Interviewer: A glycine, with no side chain at all, sits in a helix of the target between an isoleucine and a valine. The protein is UPF0102 protein CD630_12710, and the partner is a 70-residue minibinder.

The target sequence is: MNNKEKGDFGEKVAVNYLLSKGAKILEKNYRLKIGEIDIIAKMEDEIIFVEVKSRSNIKFGYPCESVSFKKRKKIIGVASYYIIKNNLNNTPIRFDVIEVYLLEKRINHIMNAF

The binder starts as: MRRRRRRELIVTVSSDGDGLKKRIRIENDDGSYLRIVYSRRREIFHVKYRDEEKEVRSEEELARFIEENL

The two are predicted to dock like this:
């Protein structure tokens, strides 16, 4: 499975996970010219901007590398535009990371990751 | 001397009481912040960070301003 296939599958897994937790999926692969957000969802009256990290193997047990500062700026920029254009007045927001471990078939959902 | 490699950004969203303007504040770990004010009437984003200030109309320019200045 190449990196694109791992990413696409990981995002499908993350979507299904969020649905199982009662989330409503608002957008998948929301793209602007300068960045994208993997999943935008609503859960318990919050809007959640989700970055999905797919991994083949957790056995090498690295500490979760945070989303890079450059990537966080891109995500925040895209999210800011989304919030404004969709009139999400006074709606709480948060940024989450979902790590998908493909071989172990596990998910690590890191809420308020940044 | 503390480590300064890891930077945090805090995002705060608010609206003026009549909903005509929306504000987003993105705060850096040094206390500086980027301010976005969107005017629904004018359909313009007013963006400011330190000495940089301008009006932008497109999603691309908004996100680029954020990326380049934070």
């Amino acid at each position: 499975m190449n990196n694109k296939e791992k990413g696409d599958f990981g995002e499908k897994v993350a979507v299904n996970y969020l649905l199982s937790k009662g989330a409503k999926i608002l957008e998948k692969n929301y793209r602007l010219k300068i960045g994208e957000i993997d999943i935008i969802a609503k859960m318990e009256d919050e809007i959640i901007f989700v970055e999905v990290k797919s991994r083949s193997n957790i056995k090498f047990g690295y500490p979760c590398e945070s989303v890079s500062f450059k990537k966080r700026k891109k995500i925040i920029g895209v999210a800011s535009y989304y919030i404004i254009k969709n009139n999400l007045n006074n709606t709480p927001i948060r940024f989450d990371v979902i790590e998908v471990y493909l071989l172990e078939k596990r998910i690590n959902h890191i809420m308020n990751a940044f | 001397m503390r480590r300064r490699r890891r930077r945090e950004l805090i995002v705060t969203v608010s609206s003026d009481g009549d909903g005509l303007k929306k504000r987003i504040r993105i705060e850096n770990d040094d206390g500086s912040y980027l301010r976005i004010v969107y005017s629904r009437r004018r359909e313009i984003f007013h963006v400011k960070y330190r000495d940089e200030e301008k009006e932008v109309r497109s999603e691309e320019e908004l996100a680029r301003f954020i990326e380049e200045n934070l």

Where do the answers come from?

Designer: Every structure and every interface outcome here is computed, and none is measured. Each mutant is compared with the current lead, initially the starting design, which has no reliable predicted placement on the target.

Interviewer: What about Ile66→Phe/Glu67→Val in the binder's helix?

Designer: Neither original residue has contacts to trust. The modelled interface deteriorates. The mutant finds no settled position either, so contacts cannot say why.

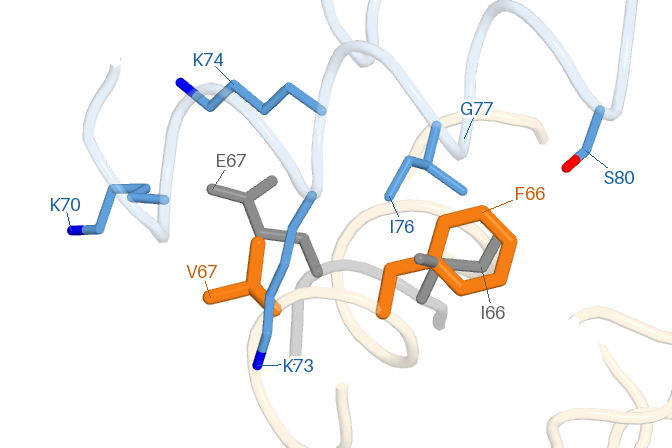
Ile66→Phe/Glu67→Val near target Lys73, Lys74 and Gly77, with old side chains gray, new ones orange and target residues blue. The close-ups each come from a single predicted structure, whose polar contacts are dashed; the discussion ignores those that don't recur across predictions.

Interviewer: And Leu9→Ser/Ala63→Glu?

Designer: These loop and helix residues also lack dependable partners. Again the modelled interface deteriorates. Both swaps add polarity, but with placement still uncertain, neither can be singled out.

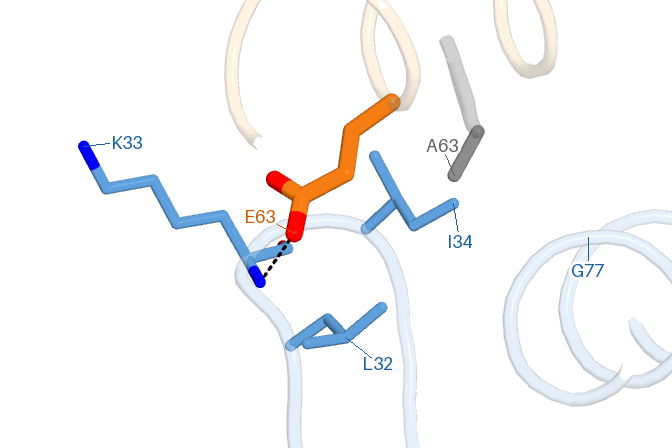
Ala63→Glu with target Leu32, Lys33, Ile34 and Gly77.

Interviewer: What does Tyr38→Val do?

Designer: It replaces a third-strand ring whose contacts are undefined. The result is a poorer modelled interface, with no trustworthy arrangement to explain it.

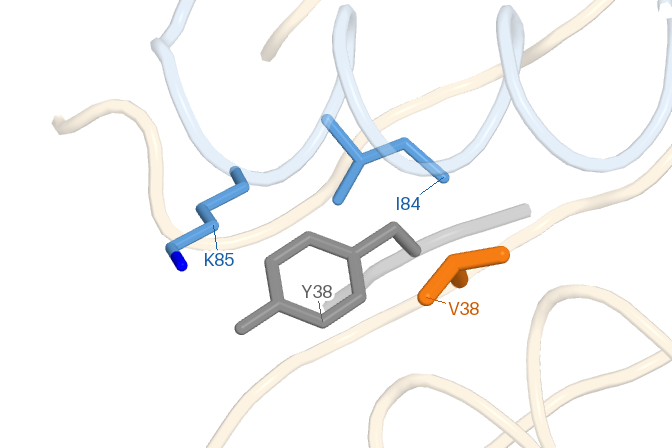
Tyr38→Val with target Ile84 and Lys85.

Interviewer: How about Ala63→Val?

Designer: The alanine has no established partner. The modelled interface improves, and this becomes the current lead. The binder now takes a definite position, with Val63 against target Ile34 and that helix glycine, Gly77. Glycine leaves a hollow in a helix surface, which valine's branch probably fills better than alanine's methyl.

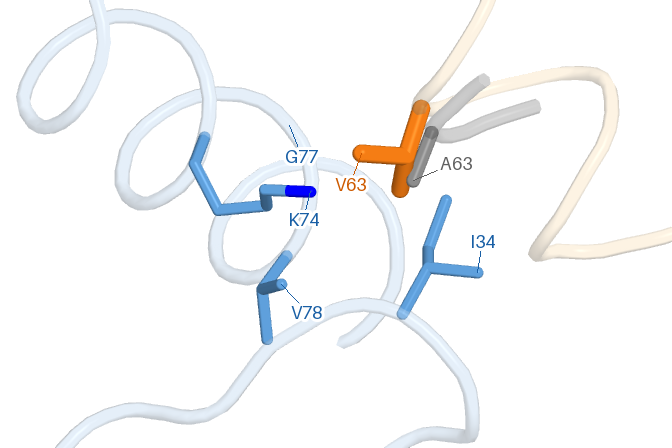
Ala63→Val with target Ile34, Lys74, Gly77 and Val78.

Interviewer: And next door, Leu62→Gln?

Designer: Leu62 rests against target Tyr81. With glutamine, the modelled interface deteriorates and the placement becomes uncertain again. A polar amide is presumably a poor cover for that aromatic ring.

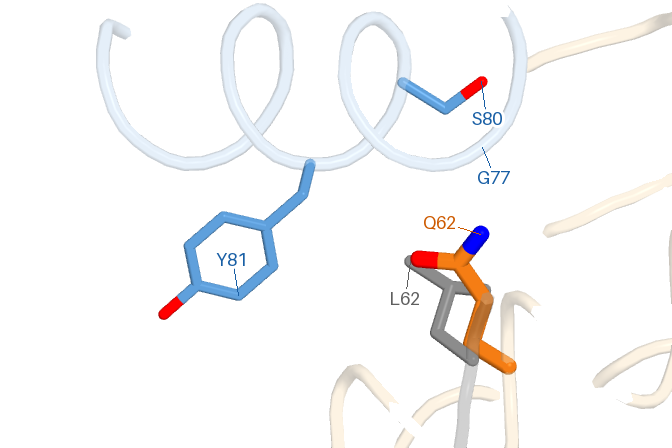
Leu62→Gln with target Gly77, Ser80 and Tyr81.

Interviewer: What happens with Ser15→Ala in the first strand?

Designer: Ser15 hydrogen-bonds to target Asn89. The modelled interface holds level, and the current lead stays. Alanine leans on Asn89 instead, and binder Glu60 picks up target Lys33, so the hydroxyl seems dispensable.

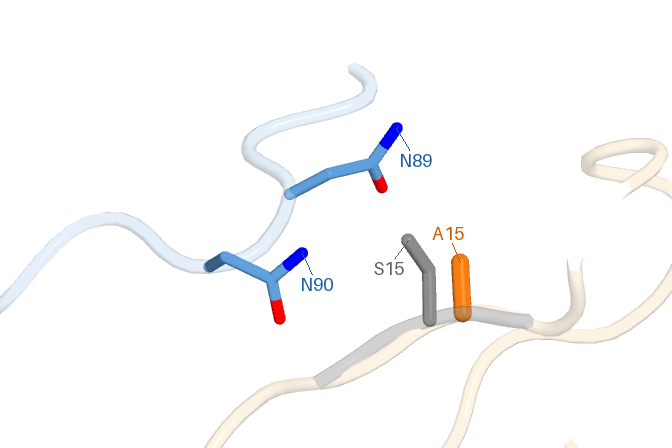
Ser15→Ala with target Asn89 and Asn90.

Interviewer: And Glu8→Gln/Val13→Ala?

Designer: Glu8, in a loop, grazes target Arg72, while Val13, in the first strand, touches target Ile83. The modelled interface improves greatly, and both swaps enter the current lead. Gln8 has no consistent partner, Ala13 meets target Asn89, and binder Lys22 gives up contacts with target Asn87 and Asn89. A smaller residue may let the strand sit closer, but the contacts don't explain the gain or separate the swaps.

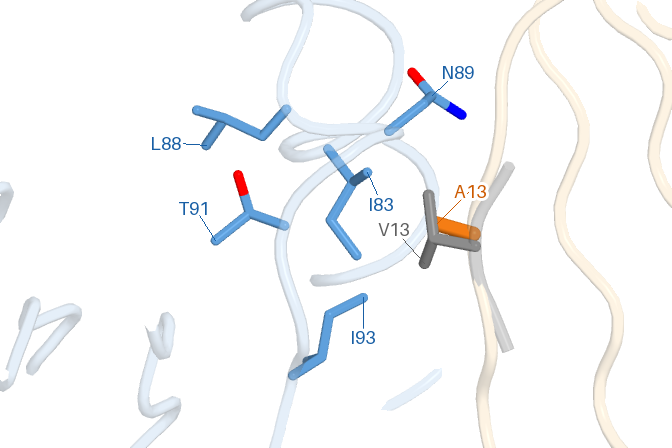
Val13→Ala with target Ile83, Leu88, Asn89 and Ile93.

Interviewer: What about Glu59→Leu in the helix?

Designer: Glu59 lies against target Leu32 and Tyr81. The modelled interface deteriorates sharply, and the binder loses its defined position. Those hydrophobic neighbours would seem to suit leucine, so the contacts leave this unexplained.

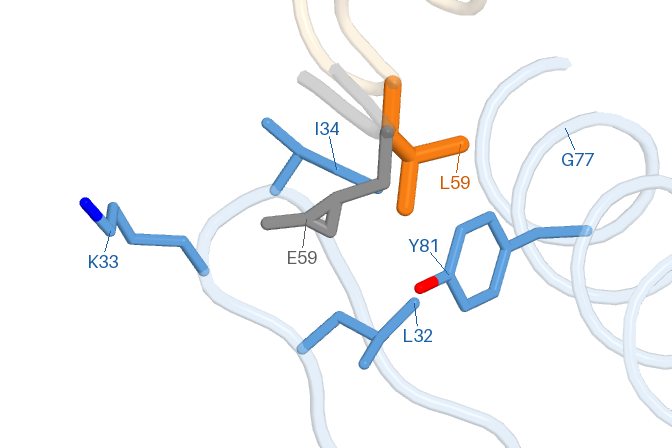
Glu59→Leu with target Leu32, Ile34 and Tyr81.

Interviewer: How does Val63→Thr fare?

Designer: In the current lead, Val63 nestles among target Ile34, Lys74, Gly77 and Val78. The modelled interface deteriorates. Threonine keeps only Ile34 and Gly77. It has nearly valine's shape, so the likely cost is a hydroxyl in a mostly nonpolar hollow.

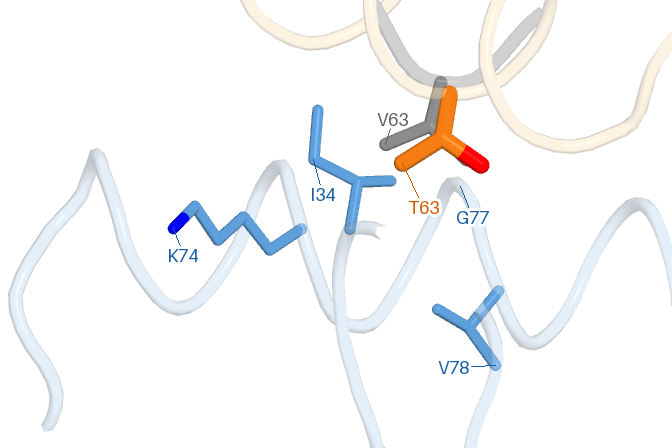
Val63→Thr with target Ile34, Lys74, Gly77 and Val78.

Interviewer: And Phe45→Gly/Glu67→Asp?

Designer: Phe45, in the fourth strand, covers target Tyr81 and Ile84. Glu67 forms a salt bridge with target Lys74 and a backbone hydrogen bond to Lys73. The modelled interface suffers badly, and no reliable placement remains. Glycine removes a whole ring and aspartate shortens the acid's reach, so either could be responsible.

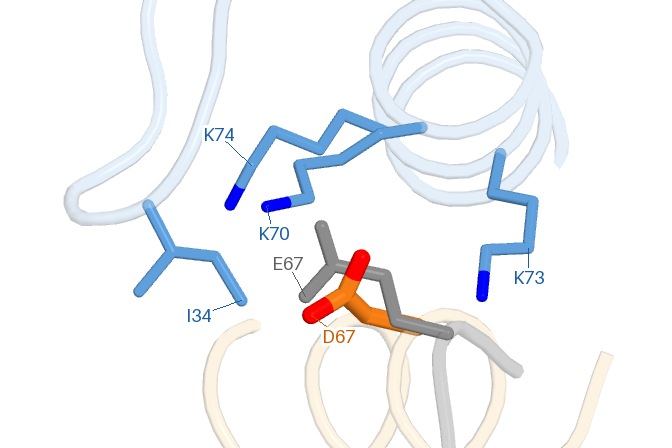
Glu67→Asp with target Lys70, Lys73 and Lys74.

Interviewer: What comes of Ala13→Asn/Ser15→His?

Designer: Ala13 touches target Asn89, and Ser15 now hydrogen-bonds to target Asn90. The modelled interface deteriorates markedly. Asn13 reaches target Ile83 and bonds to the Asn90 backbone, while His15 rests on Asn89. Binder Lys22 gains a bond to Asn89, and Tyr38 loses one to target Lys85. Despite the new bonds, larger side chains may crowd this strand against the target loop.

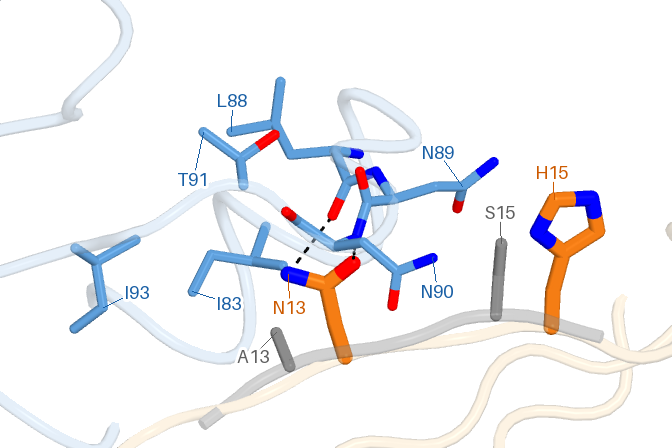
Ala13→Asn/Ser15→His with target Ile83, Asn89 and Asn90.

Interviewer: And Ile26→Gln/Val63→Leu?

Designer: Ile26, in the second strand, contacts target Ile76, and Val63 occupies the hollow at target Gly77. There is a steep decline in the modelled interface, and the binder's position becomes unclear. Leucine may overfill the hollow, or glutamine may be too polar for Ile76.

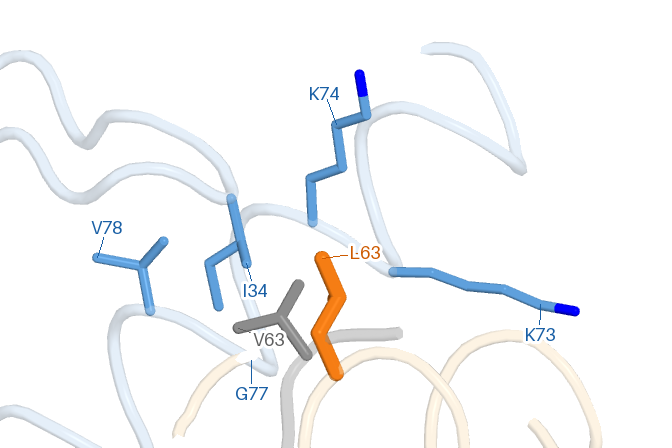
Val63→Leu with target Ile34, Gly77 and Val78.

Interviewer: What about Ser14→Gln/Ile36→Thr?

Designer: Ser14 hydrogen-bonds through its backbone to target Asn89, and Ile36, in the third strand, only brushes target Ser80 and Ile84. The modelled interface deteriorates heavily, leaving no credible placement. Glutamine keeps the same backbone, so the contacts offer little explanation. Threonine might weaken the binder's own core.

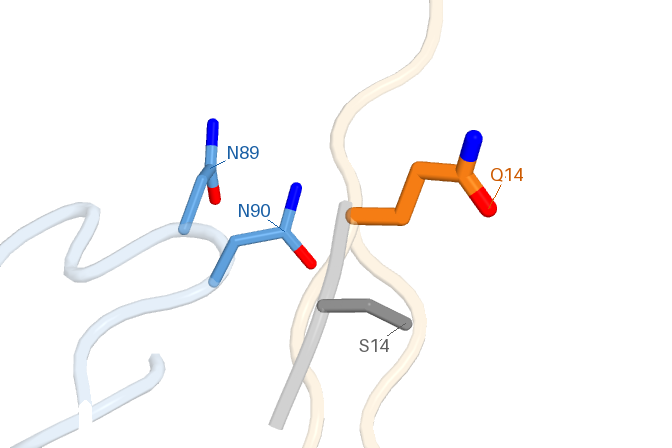
Ser14→Gln with target Asn89 and Asn90.

Interviewer: How does Ile26→Leu/Tyr38→His do?

Designer: Ile26 meets target Ile76, while Tyr38 lies on target Ile84 and hydrogen-bonds to Lys85. The modelled interface is much poorer. Both replacements keep their hydrophobic partners, but the Lys85 bond goes, as do binder Val11's contact with target Phe95 and Glu67's bond to target Lys73. Those scattered losses suggest that the altered shapes shift the whole binder.

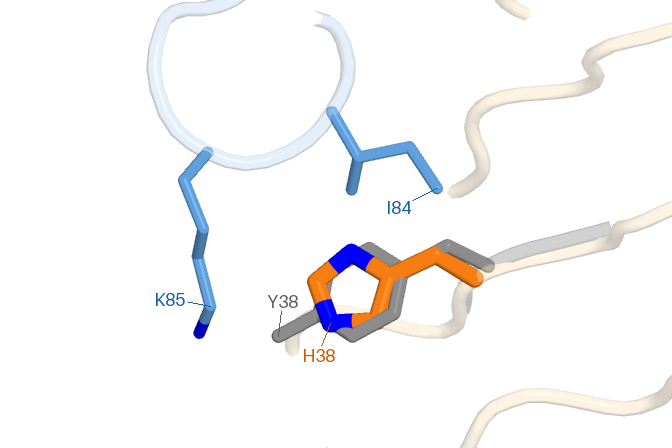
Tyr38→His with target Ile84 and Lys85.

Interviewer: And Leu9→Met/Glu60→Leu?

Designer: Leu9 touches target Phe69 and Ile76, and Glu60, in the helix, touches target Ile34. The modelled interface is essentially unchanged, so neither swap is kept. Met9 retains Ile76 and Leu60 retains Ile34. The bonds to target Lys85 and Lys73 vanish here too, which suggests their loss alone doesn't account for the previous mutant's decline.

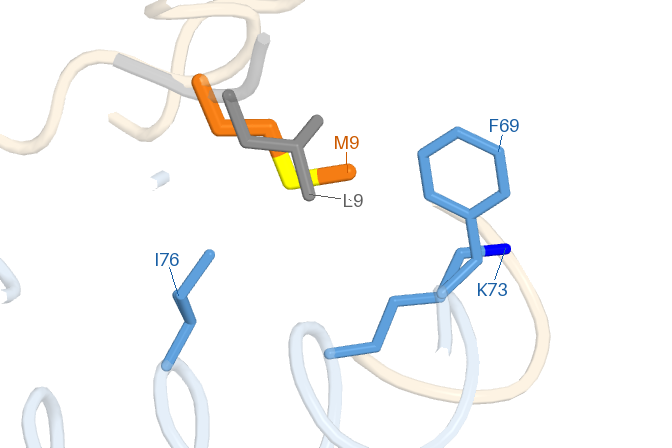
Leu9→Met with target Phe69, Lys73 and Ile76.

Interviewer: What does Arg40→Gln/Phe45→Leu give?

Designer: Arg40, in a loop, makes glancing contact with target Asn87, and Phe45 spans target Tyr81 and Ile84. The modelled interface deteriorates severely, with no dependable placement. Both mutants lacking Phe45 fare badly, hinting that its broad ring matters, though each carries a second swap.

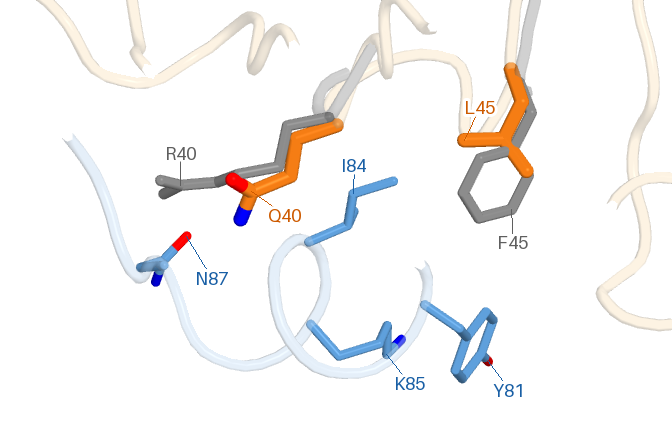
Arg40→Gln/Phe45→Leu with target Tyr81, Ile84 and Asn87.

Interviewer: And Leu9→Val/Lys22→Gln?

Designer: Leu9 sits on target Phe69 and Ile76. Lys22, in the second strand, touches target Ile84 and Asn89 and hydrogen-bonds to Asn87. The modelled interface improves substantially, making this the current lead. Val9 contacts target Ile76 and Phe95, and Gln22 bonds to Asn89 and the backbone of target Leu88. Binder Gln8 now reaches target Phe114 and bonds to the Asn112 backbone, while Ile24, Tyr38 and Glu60 each give up a contact.

Valine may seat its loop closer, and glutamine's amide, both donor and acceptor, plausibly suits an asparagine-rich loop. The credit can't be divided.

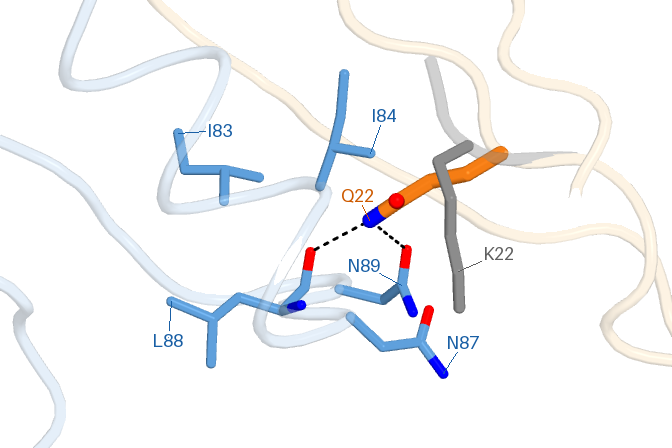
Lys22→Gln with target Asn87, Leu88 and Asn89.

Interviewer: What about Glu59→Pro?

Designer: Glu59 still lies against target Leu32 and Tyr81. The modelled interface stays about the same, and the current lead stands. Proline keeps Tyr81, and binder Ile24 regains target Ser80. The charge therefore seems unnecessary, and leucine's earlier trouble may have to do with shape.

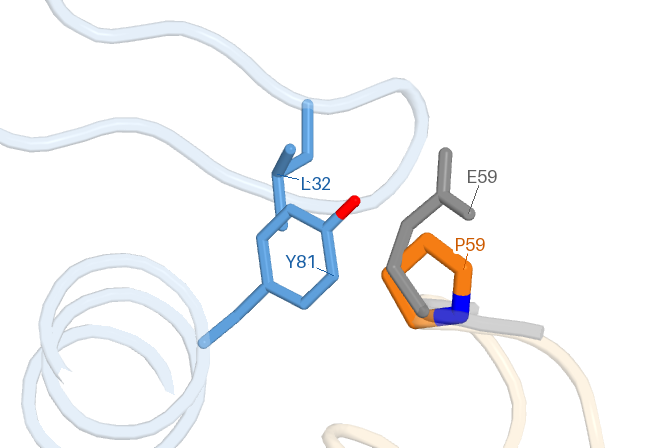
Glu59→Pro with target Leu32 and Tyr81.

Interviewer: Which design comes out best overall?

Designer: The one carrying Glu8→Gln/Leu9→Val/Val13→Ala/Lys22→Gln/Ala63→Val. Its modelled interface is far better than the starting one and is predicted with confidence.

Its sequence is: MRRRRRRQVIVTASSDGDGLKQRIRIENDDGSYLRIVYSRRREIFHVKYRDEEKEVRSEEELVRFIEENL

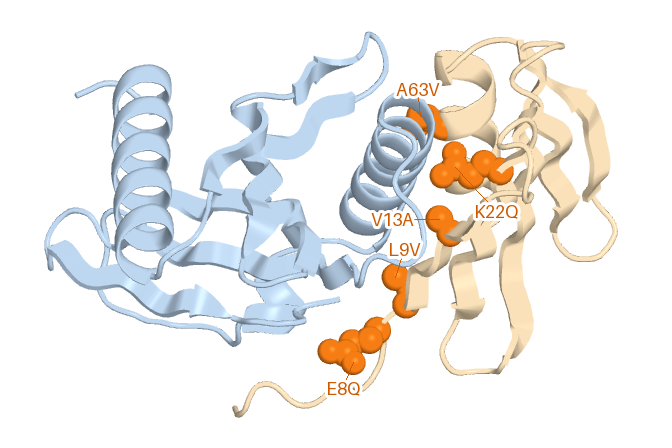
The whole final complex, with the target pale blue, the binder pale orange and side chains that differ from the start as orange spheres.

Interviewer: So what does this target want from a binder?

Designer: The predictions favor close nonpolar packing along the target helix from Ile76 to Ile84. The clearest case is binder position 63, where compact, hydrophobic valine fits over target Gly77 better than alanine or threonine. Binder Leu62 covers target Tyr81, also better than a polar substitute. With less certainty, since they change only in pairs, the predictions favor binder Phe45 and Tyr38 as aromatic cover for target Tyr81 and Ile84, Ile26 against target Ile76, and Val9 toward target Phe95.

Around that core, they favor a small residue at binder position 13 and backbone hydrogen bonds from its strand to target Asn89 and Asn90. The best design also has neutral amides at 8 and 22 that bond to the target backbone, and Glu67 paired with target Lys74.

They disfavor polar groups at binder positions 62 and 63, leucine at 59, and probably added bulk at 13, 15 or 63 and smaller replacements for the aromatic rings.